# A nanobody against a bacterial transporter

The target was a bacterial transporter, or possibly one domain of it, and the binder was a nanobody of 116 residues. The site consisted of a loop and the helical surfaces on either side.

Target sequence: MVDPEDKTASAEAPATPSTVTRSPSGDPLHGVTLAMIVERLHEAYGWDELARMVPVRCFQFDPSVQSSLKFLRRTPWARAKVEALYRDLVTT

Starting nanobody: QLQLVESGGGLVQAGGSMRLSCAASGSISDLSMGWHRQAPGKQRELVAAIGRVAHEMDDSVKGRFTISRDNTKNTVYLQMNSLKVEDTAVYYCARAHYDFSSYSYWGQGTQVTVSS

Computed backbone of the complex, before any changes:
Amino acid sequence: MVDPEDKTASAEAPATPSTVTRSPSGDPLHGVTLAMIVERLHEAYGWDELARMVPVRCFQFDPSVQSSLKFLRRTPWARAKVEALYRDLVTT
Amino acid sequence: QLQLVESGGGLVQAGGSMRLSCAASGSISDLSMGWHRQAPGKQRELVAAIGRVAHEMDDSVKGRFTISRDNTKNTVYLQMNSLKVEDTAVYYCARAHYDFSSYSYWGQGTQVTVSS
């Protein structure tokens, strides 16, 4: 596990917005894993456009679903941007 | 297995310029590539990386170094201008991942020595 390579990453708690205690709702992220989000964003935009829209290392340098998950799980600010983009995709 | 061979290092006076080359044994057009350096007694550090749509430069070399690639020659370059004594290191070429520190093998590198 390599956490210190990210110059802009803050130390992050393991908190996610989809913790074990959550309200039932029309939340577009309900029942959607981070892997599904990345897969669907990649399908919609491709890696190059995704990297332009959300300029984070996991999309800029040898992107894949696996490497993106690894990065996003440790980088809450980036995960939040990715989730926001996904909400925009599915509500438009 | 992609093999990478660094070349172009040597002795140069402070304020001088030098270009490093990284020859790959296969296609790099879809890959991200980077230059790292290691000074004696220090950890290896990223200098620059180049991907398909983005590049990154360490702050200490911004404005002085330029990373580029020639995909038809499977070669990555590091142009180093306004060299400083603190740029003295062995320079290594490698695949660039989002986690630059986790790349698992390194070649011999090429020595750059900057004299004052």

Numbering is sequential along each chain and follows no antibody scheme. All structures and outcomes came from computational prediction, and none was confirmed by experiment.

The target's loop presented aromatic Phe61 beside acidic Asp62. In the starting complex, nanobody Ser32 (CDR1), Ala49 and Glu56 (CDR2), and Phe100 (CDR3) gathered around Phe61, while nanobody Tyr98 (CDR3) lay against the adjoining helices. Nanobody Arg52, Glu56 and Arg95 formed salt bridges with target Asp48, Arg57 and Asp62, respectively. Each trial mutated the best design so far and was compared with it.

## Trial 1: F100M and S102G

In CDR3, methionine replaced Phe100, which rested on target Arg57 and Phe61, and glycine replaced Ser102, which had no consistent partner. Predicted affinity decreased, and the starting design was kept. The variant could not be placed reliably. Losing a flat ring or loosening the loop with glycine could each have contributed.

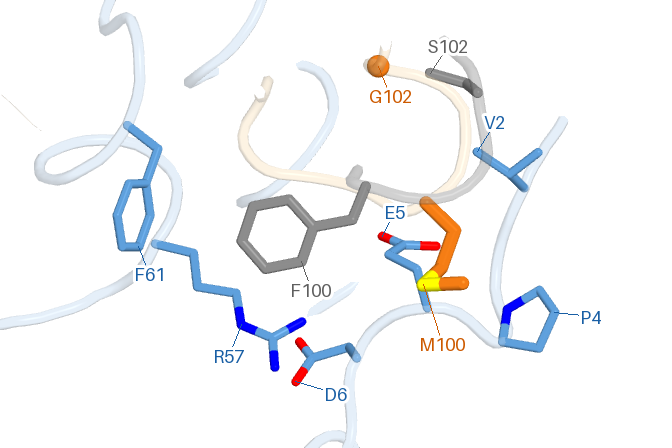
F100M and S102G laid onto the earlier pose near target Arg57 and Phe61, with old side chains gray, new ones orange and target residues blue. These views use one predicted model apiece and draw its polar contacts as dashes; only those that persist from model to model count as bonds in the text.

## Trial 2: H55T and H97R

Two nanobody histidines changed: His55, which grazed target Phe61, became threonine, and His97, which grazed Phe61 and Asp62, became arginine. The variant was predicted to bind more tightly, and both mutations were carried forward. The new residues remained peripheral, but nanobody Arg52 gained packing against target Asp48. A positive charge near Asp62 may have helped, although neither mutation was tested alone.

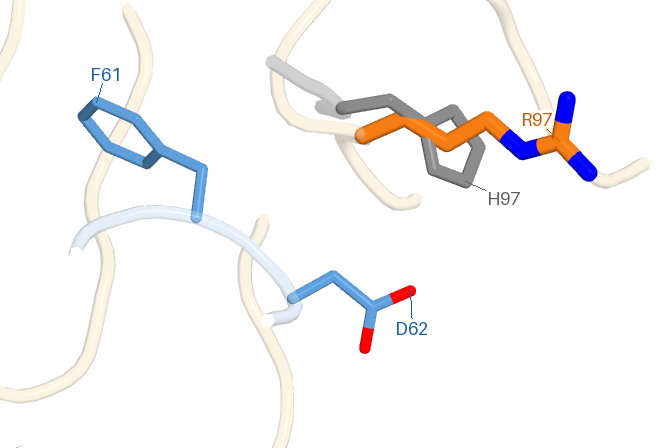
H97R beside target Phe61 and Asp62.

## Trial 3: G51I, R97Y and Y103D

All three nanobody residues made only light contact: Gly51 with target Gln60 and Phe61, Arg97 with Phe61 and Asp62, and Tyr103 with Asp62. Predicted affinity fell sharply, and no dependable pose emerged. Isoleucine may have crowded the target's loop, or the new aspartate may have repelled Asp62.

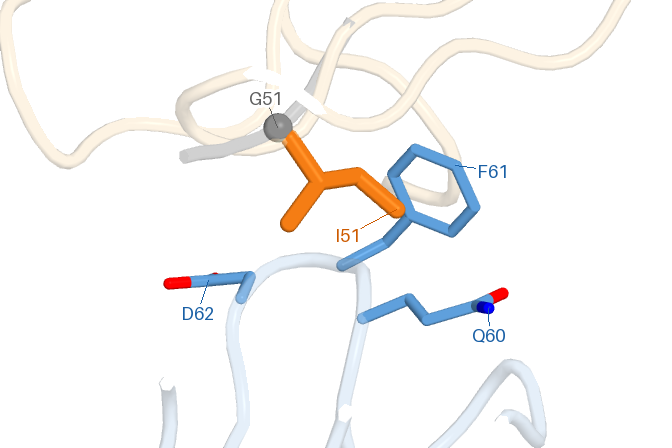
G51I laid onto the earlier pose, with target Gln60, Phe61 and Asp62.

## Trial 4: E56K

Lysine reversed the charge of nanobody Glu56, which lay against target Phe61. This variant was predicted to bind far more weakly, and its placement was uncertain. Since the glutamate had paired with target Arg57 in the starting complex, repulsion between two positive side chains was a likely cause.

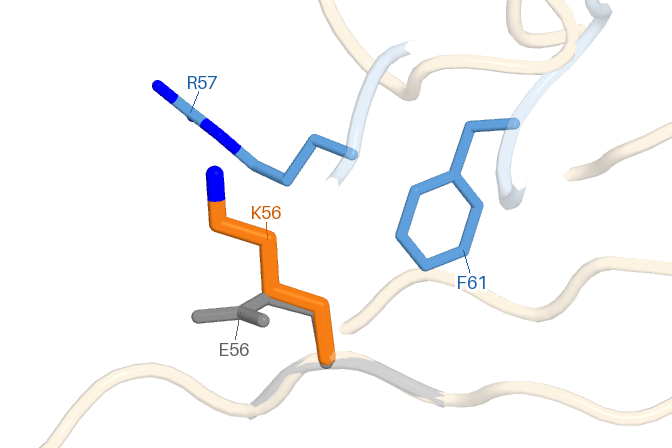
E56K superimposed on the earlier pose, near target Arg57 and Phe61.

## Trial 5: E56I, R97W and F100L

Hydrophobic residues replaced nanobody Glu56, which met target Phe61, Arg97, which skimmed the target's loop, and Phe100, which met Arg57 and Phe61. A large decrease in predicted affinity followed, with no reliable pose. Removing both an acid and an aromatic ring near target Arg57 probably cost more than the new nonpolar surface could return.

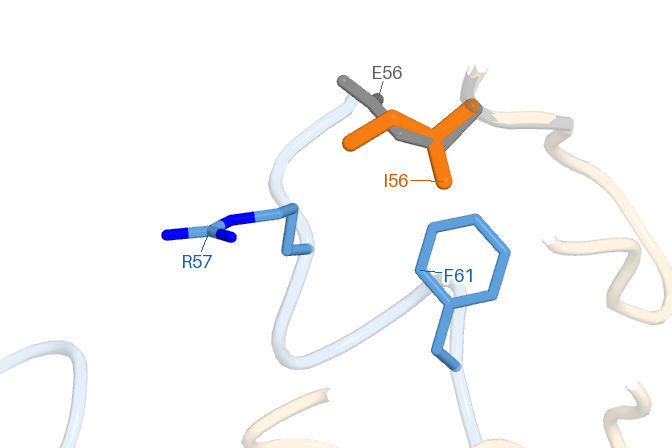
E56I laid onto the earlier pose beside target Arg57 and Phe61.

## Trial 6: G51L, R97A and Y103N

Nanobody Gly51, Arg97 and Tyr103, all at the fringe of target residues 60 to 62, became leucine, alanine and asparagine. Predicted affinity dropped steeply, and the complex was poorly defined. As in trial 3, there may have been little room for a side chain at position 51, but the accompanying mutations left this unresolved.

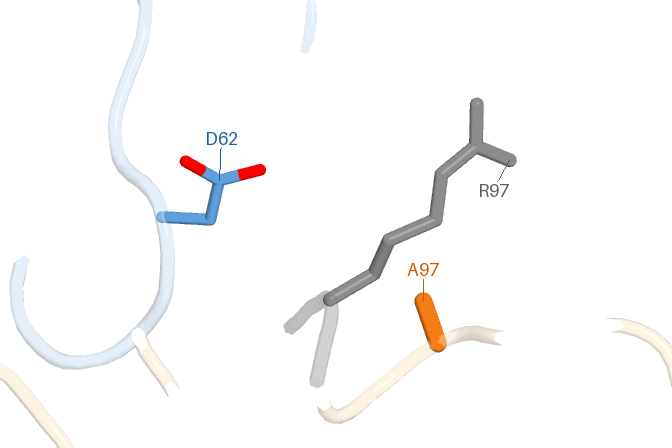
R97A superimposed on the earlier pose, with target Asp62.

## Trial 7: R97N

Nanobody Arg97, in glancing contact with target Phe61 and Asp62, became the smaller, neutral asparagine. Predicted affinity increased, making this the best design so far. Asn97 touched the target just as lightly, but neighbouring Tyr98 gained a backbone hydrogen bond to target Arg57. The benefit may therefore have come through the conformation of CDR3, and a positive charge at position 97 appeared dispensable.

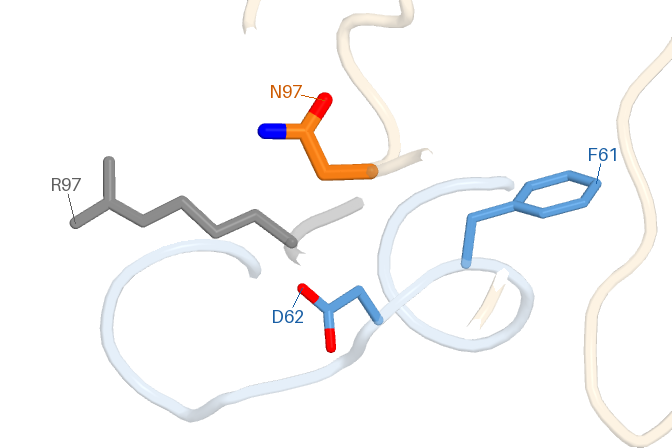
R97N next to target Phe61 and Asp62.

## Trial 8: N97R and F100D

Arginine returned in place of the peripheral Asn97, and aspartate replaced nanobody Phe100, which lay on target Arg57 and Phe61. The pair was predicted to bind much more weakly. Asp100 found no consistent partner, and nanobody Tyr98 lost its hydrogen bond to target Arg57 and its packing on Ser67. Nanobody Arg97 and Ser32 gained contacts with target Asp62, and Glu56 paired with target Arg57, but these apparently could not offset the losses.

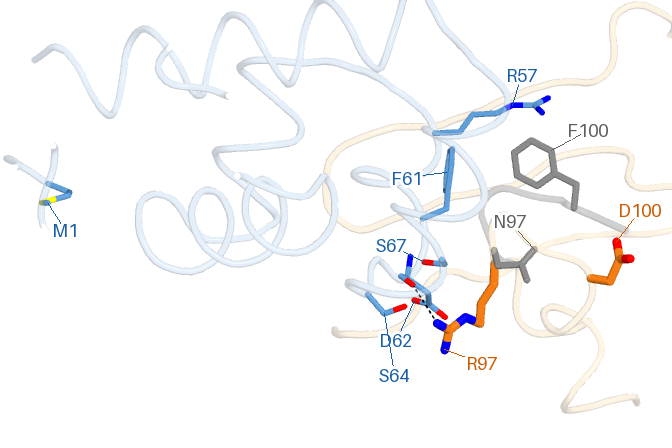
N97R and F100D with target Arg57, Phe61, Asp62 and Ser67.

## Trial 9: G51Y, D58F and Y98Q

Aromatic residues replaced nanobody Gly51, close to target Gln60 and Phe61, and nanobody Asp58, which had no regular contact. Glutamine replaced Tyr98, which lay against target Arg57, Cys58, Ser67 and Phe71 and made backbone hydrogen bonds with Arg57 and Phe61. Predicted affinity decreased greatly, leaving no trustworthy pose. Loss of the ring at 98 and crowding at 51 were both plausible causes.

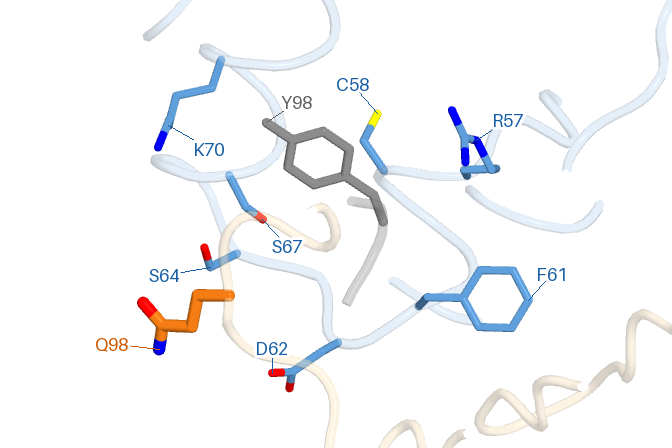
Y98Q laid onto the earlier pose, among target Arg57, Cys58, Phe61 and Ser67.

## Trial 10: A96I, N97R and Y98F

Nanobody Ala96 and Asn97, both skirting target Phe61 and Asp62, became isoleucine and arginine. Tyr98, seated on target Arg57, Cys58, Ser67 and Phe71, lost its hydroxyl. The variant was predicted to bind more tightly, and all three mutations were kept.

Phe98 packed against target Cys58, Phe61, Ser67, Lys70 and Phe71, while positions 96 and 97 stayed marginal. Nanobody Glu56 regained its salt bridge to target Arg57, and Tyr103 settled against target Asp62. A less polar ring may have suited the patch around Cys58 and Phe71, though isoleucine could also have steadied CDR3.

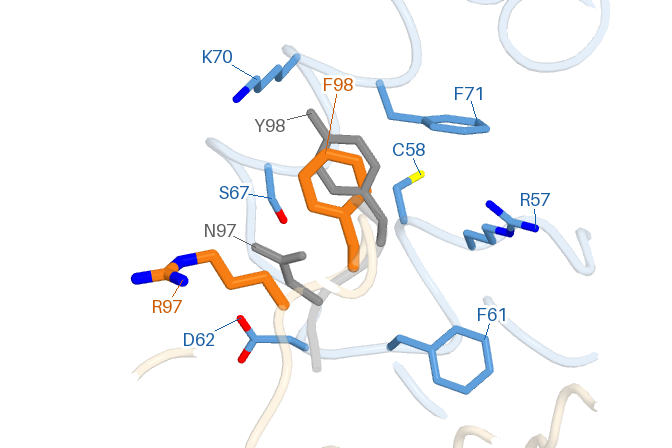
Y98F and N97R with target Cys58, Phe61, Asp62, Ser67, Lys70 and Phe71.

## Trial 11: A49M

Methionine lengthened nanobody Ala49, which sat against target Phe61. Predicted affinity fell by a wide margin. Met49 still reached Phe61, but nanobody Phe100 lost that contact, and Phe98 lost target Lys70. The added bulk probably disturbed the fit of CDR3.

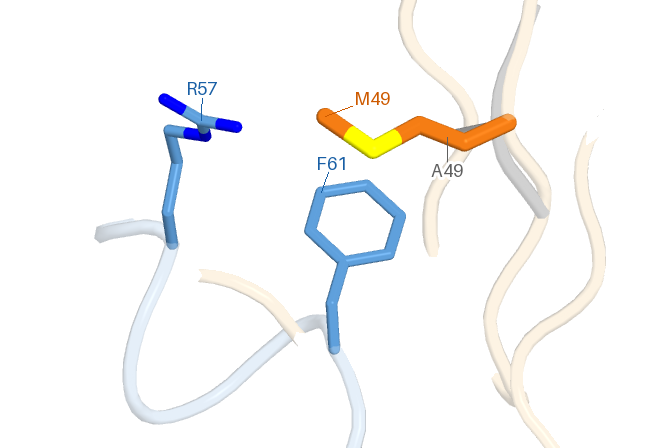
A49M beside target Arg57 and Phe61.

## Trial 12: I96V and F98I

Valine shortened nanobody Ile96, which brushed target Asp62, and isoleucine replaced Phe98 on the patch around target Cys58 and Phe71. Much weaker binding was predicted. Ile98 touched target Arg57, Cys58, Ser67 and Phe71 but missed Phe61 and Lys70, and nanobody Glu56 lost its salt bridge. A branched side chain seemed unable to span the surface that a ring had covered.

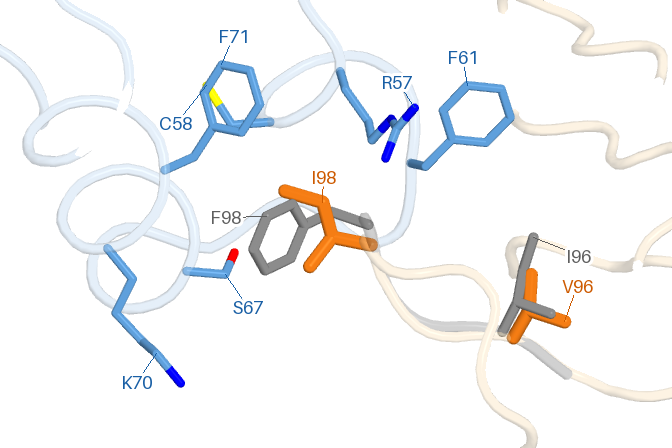
F98I and I96V with target Arg57, Cys58, Phe61, Ser67, Lys70 and Phe71.

## Trial 13: L31Y, R97G and F98Y

Tyrosines replaced nanobody Leu31, which had no stable contact, and Phe98, which spanned the target from Phe61 to Lys70 and Phe71. The lightly engaged Arg97 became glycine. Predicted affinity decreased sharply. Tyr31 remained unengaged, Tyr98 exchanged target Lys70 for Arg57 and made a backbone hydrogen bond with Phe61, and nanobody Tyr103 lost its packing on target Asp62. Glycine's flexibility or the restored hydroxyl may have unsettled CDR3.

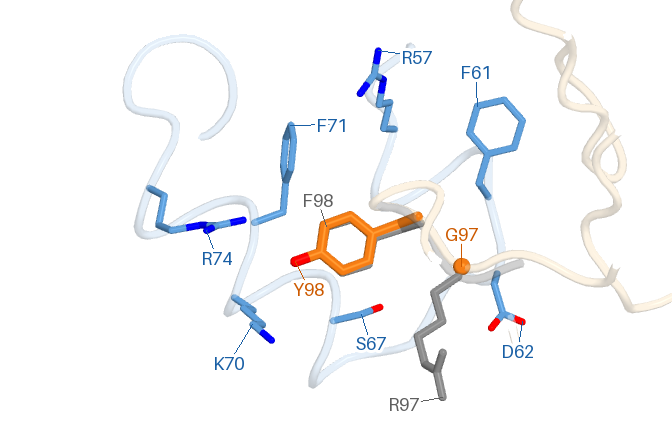
F98Y and R97G near target Arg57, Phe61, Asp62, Lys70 and Phe71.

## Trial 14: R52S, R97E and Y103F

Serine replaced nanobody Arg52, the salt-bridge partner of target Asp48. Near target Asp62, glutamate replaced Arg97, and phenylalanine replaced Tyr103, which had packed on that aspartate and hydrogen-bonded to it. The variant was predicted to bind far more weakly and could not be positioned with confidence. All three mutations plausibly made the nanobody a poorer match for the two target acids.

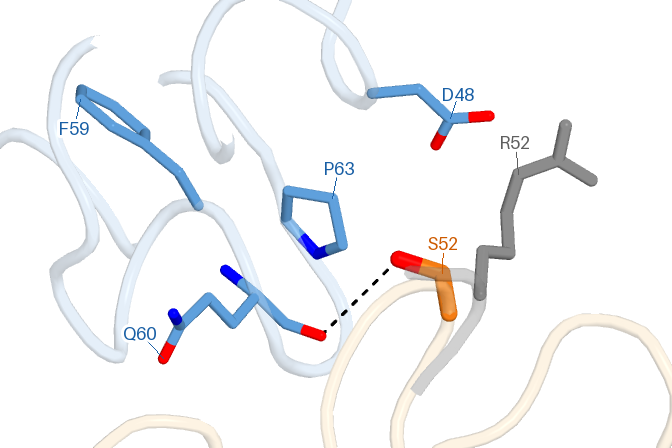
R52S with target Asp48, Phe59, Gln60 and Pro63.

## Trial 15: F98Y, F100D and Y103E

Three CDR3 aromatics changed: Phe98 on the patch around target Phe71, Phe100 on Arg57 and Phe61, and Tyr103 on Asp62. The decrease in predicted affinity was large. In a shifted pose, Tyr98 packed only on target Arg57 and Phe61, and Glu103 had no steady partner. New salt bridges joined nanobody Asp100 to target Arg74 and nanobody Arg97 to target Asp62, but seemed a poor exchange for the lost aromatic packing.

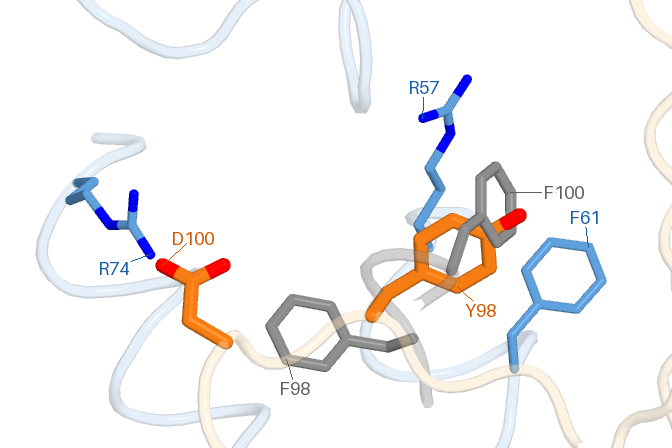
F98Y and F100D near target Arg57, Phe61 and Arg74, with the old binder laid onto the new pose.

## Trial 16: S32E

Glutamate replaced nanobody Ser32, which nestled against target Phe61 and Asp62 and hydrogen-bonded to the latter's backbone. Predicted affinity dropped steeply, and no convincing pose remained. Glutamate lacks serine's hydroxyl donor, and was probably both too long and unfavorably charged for a place beside Asp62.

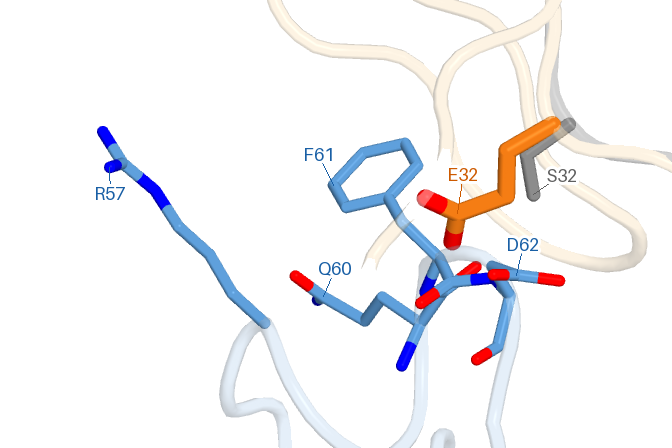
S32E laid onto the earlier pose, with target Arg57, Gln60, Phe61 and Asp62.

## Trial 17: R97G and F98Y

Nanobody Arg97, at the edge of the target's loop, became glycine, and Phe98, on the patch around target Phe71, became tyrosine. Predicted affinity decreased. Tyr98 hydrogen-bonded to target Arg74 but lost Phe61 and Lys70, and nanobody Glu56 also parted from Phe61. The decrease was smaller than in trial 13, suggesting that L31Y had carried a cost of its own, which its contacts did not explain.

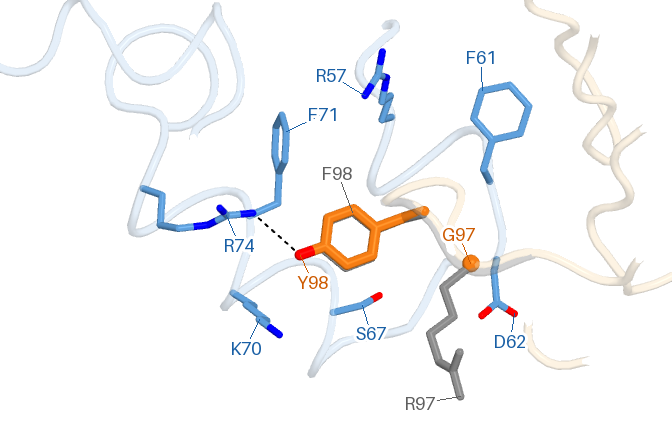
F98Y and R97G with target Phe61, Asp62, Ser67, Phe71 and Arg74.

## Trial 18: V53K, R97S and F98S

Lysine replaced nanobody Val53, which leaned on target Asp48, and serines replaced the peripheral Arg97 and the extensively packed Phe98. Far weaker binding was predicted, with no well-defined pose. Serine was probably too small to cover the patch around target Cys58 and Phe71, whatever attraction lysine offered Asp48.

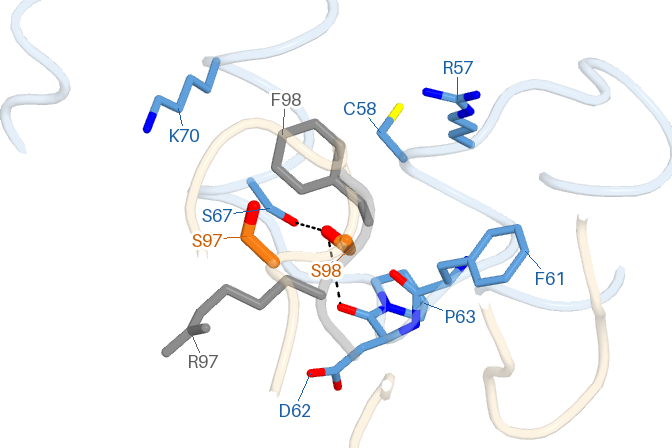
F98S and R97S near target Cys58, Phe61, Asp62, Ser67 and Lys70.

## Trial 19: F100I

Isoleucine replaced nanobody Phe100, the ring against target Arg57 and Phe61. Predicted affinity decreased greatly. The pose moved, Ile100 made no lasting contact, and nanobody Phe98 left target Cys58, Ser67 and Lys70 while gaining Arg57. Hydrophobicity alone thus appeared insufficient at position 100, where a flat ring can stack against arginine and phenylalanine.

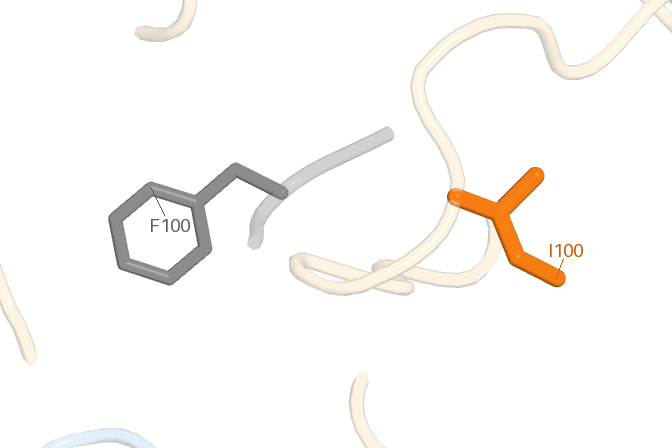
F100I, with the old binder laid onto the new pose.

## The best design and what the target favors

The design from trial 10 ranked highest, differing from the start by H55T, A96I, H97R and Y98F. It was predicted to bind far more tightly than the starting nanobody, although its interface was modelled with only moderate confidence.

Final nanobody: QLQLVESGGGLVQAGGSMRLSCAASGSISDLSMGWHRQAPGKQRELVAAIGRVATEMDDSVKGRFTISRDNTKNTVYLQMNSLKVEDTAVYYCARIRFDFSSYSYWGQGTQVTVSS

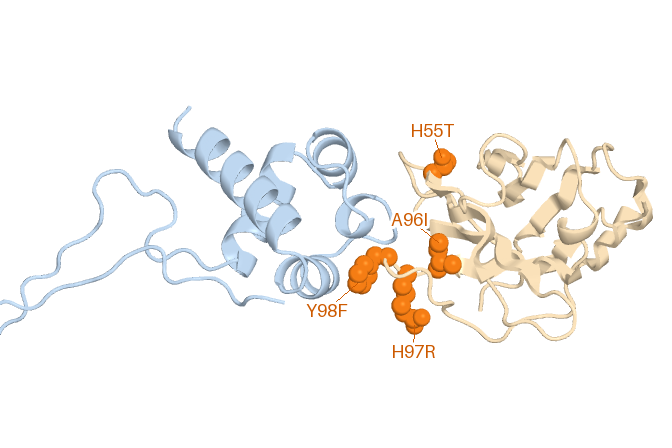
The whole final complex, with the target pale blue, the nanobody pale orange and the side chains that differ from the start as orange spheres.

The predictions favored two aromatic anchors in CDR3: Phe100 against target Arg57 and Phe61, and Phe98 across Cys58, Phe61, Ser67, Lys70 and Phe71. The preference for phenylalanine over tyrosine at 98 rested only on combined mutations. Around target Phe61, they favored small nanobody residues: Ser32, Ala49 and, less certainly, Gly51. Polar partners completed the fit, with nanobody Glu56 facing target Arg57 and, on weaker evidence, Arg52 facing Asp48 and Tyr103 facing Asp62. Nanobody position 97 accommodated either arginine or asparagine.

The changes to avoid, by these predictions, were added bulk beside target Phe61, an acid at nanobody position 32, a positive charge at 56, and nonaromatic side chains at 98 or 100, even where new salt bridges formed in exchange.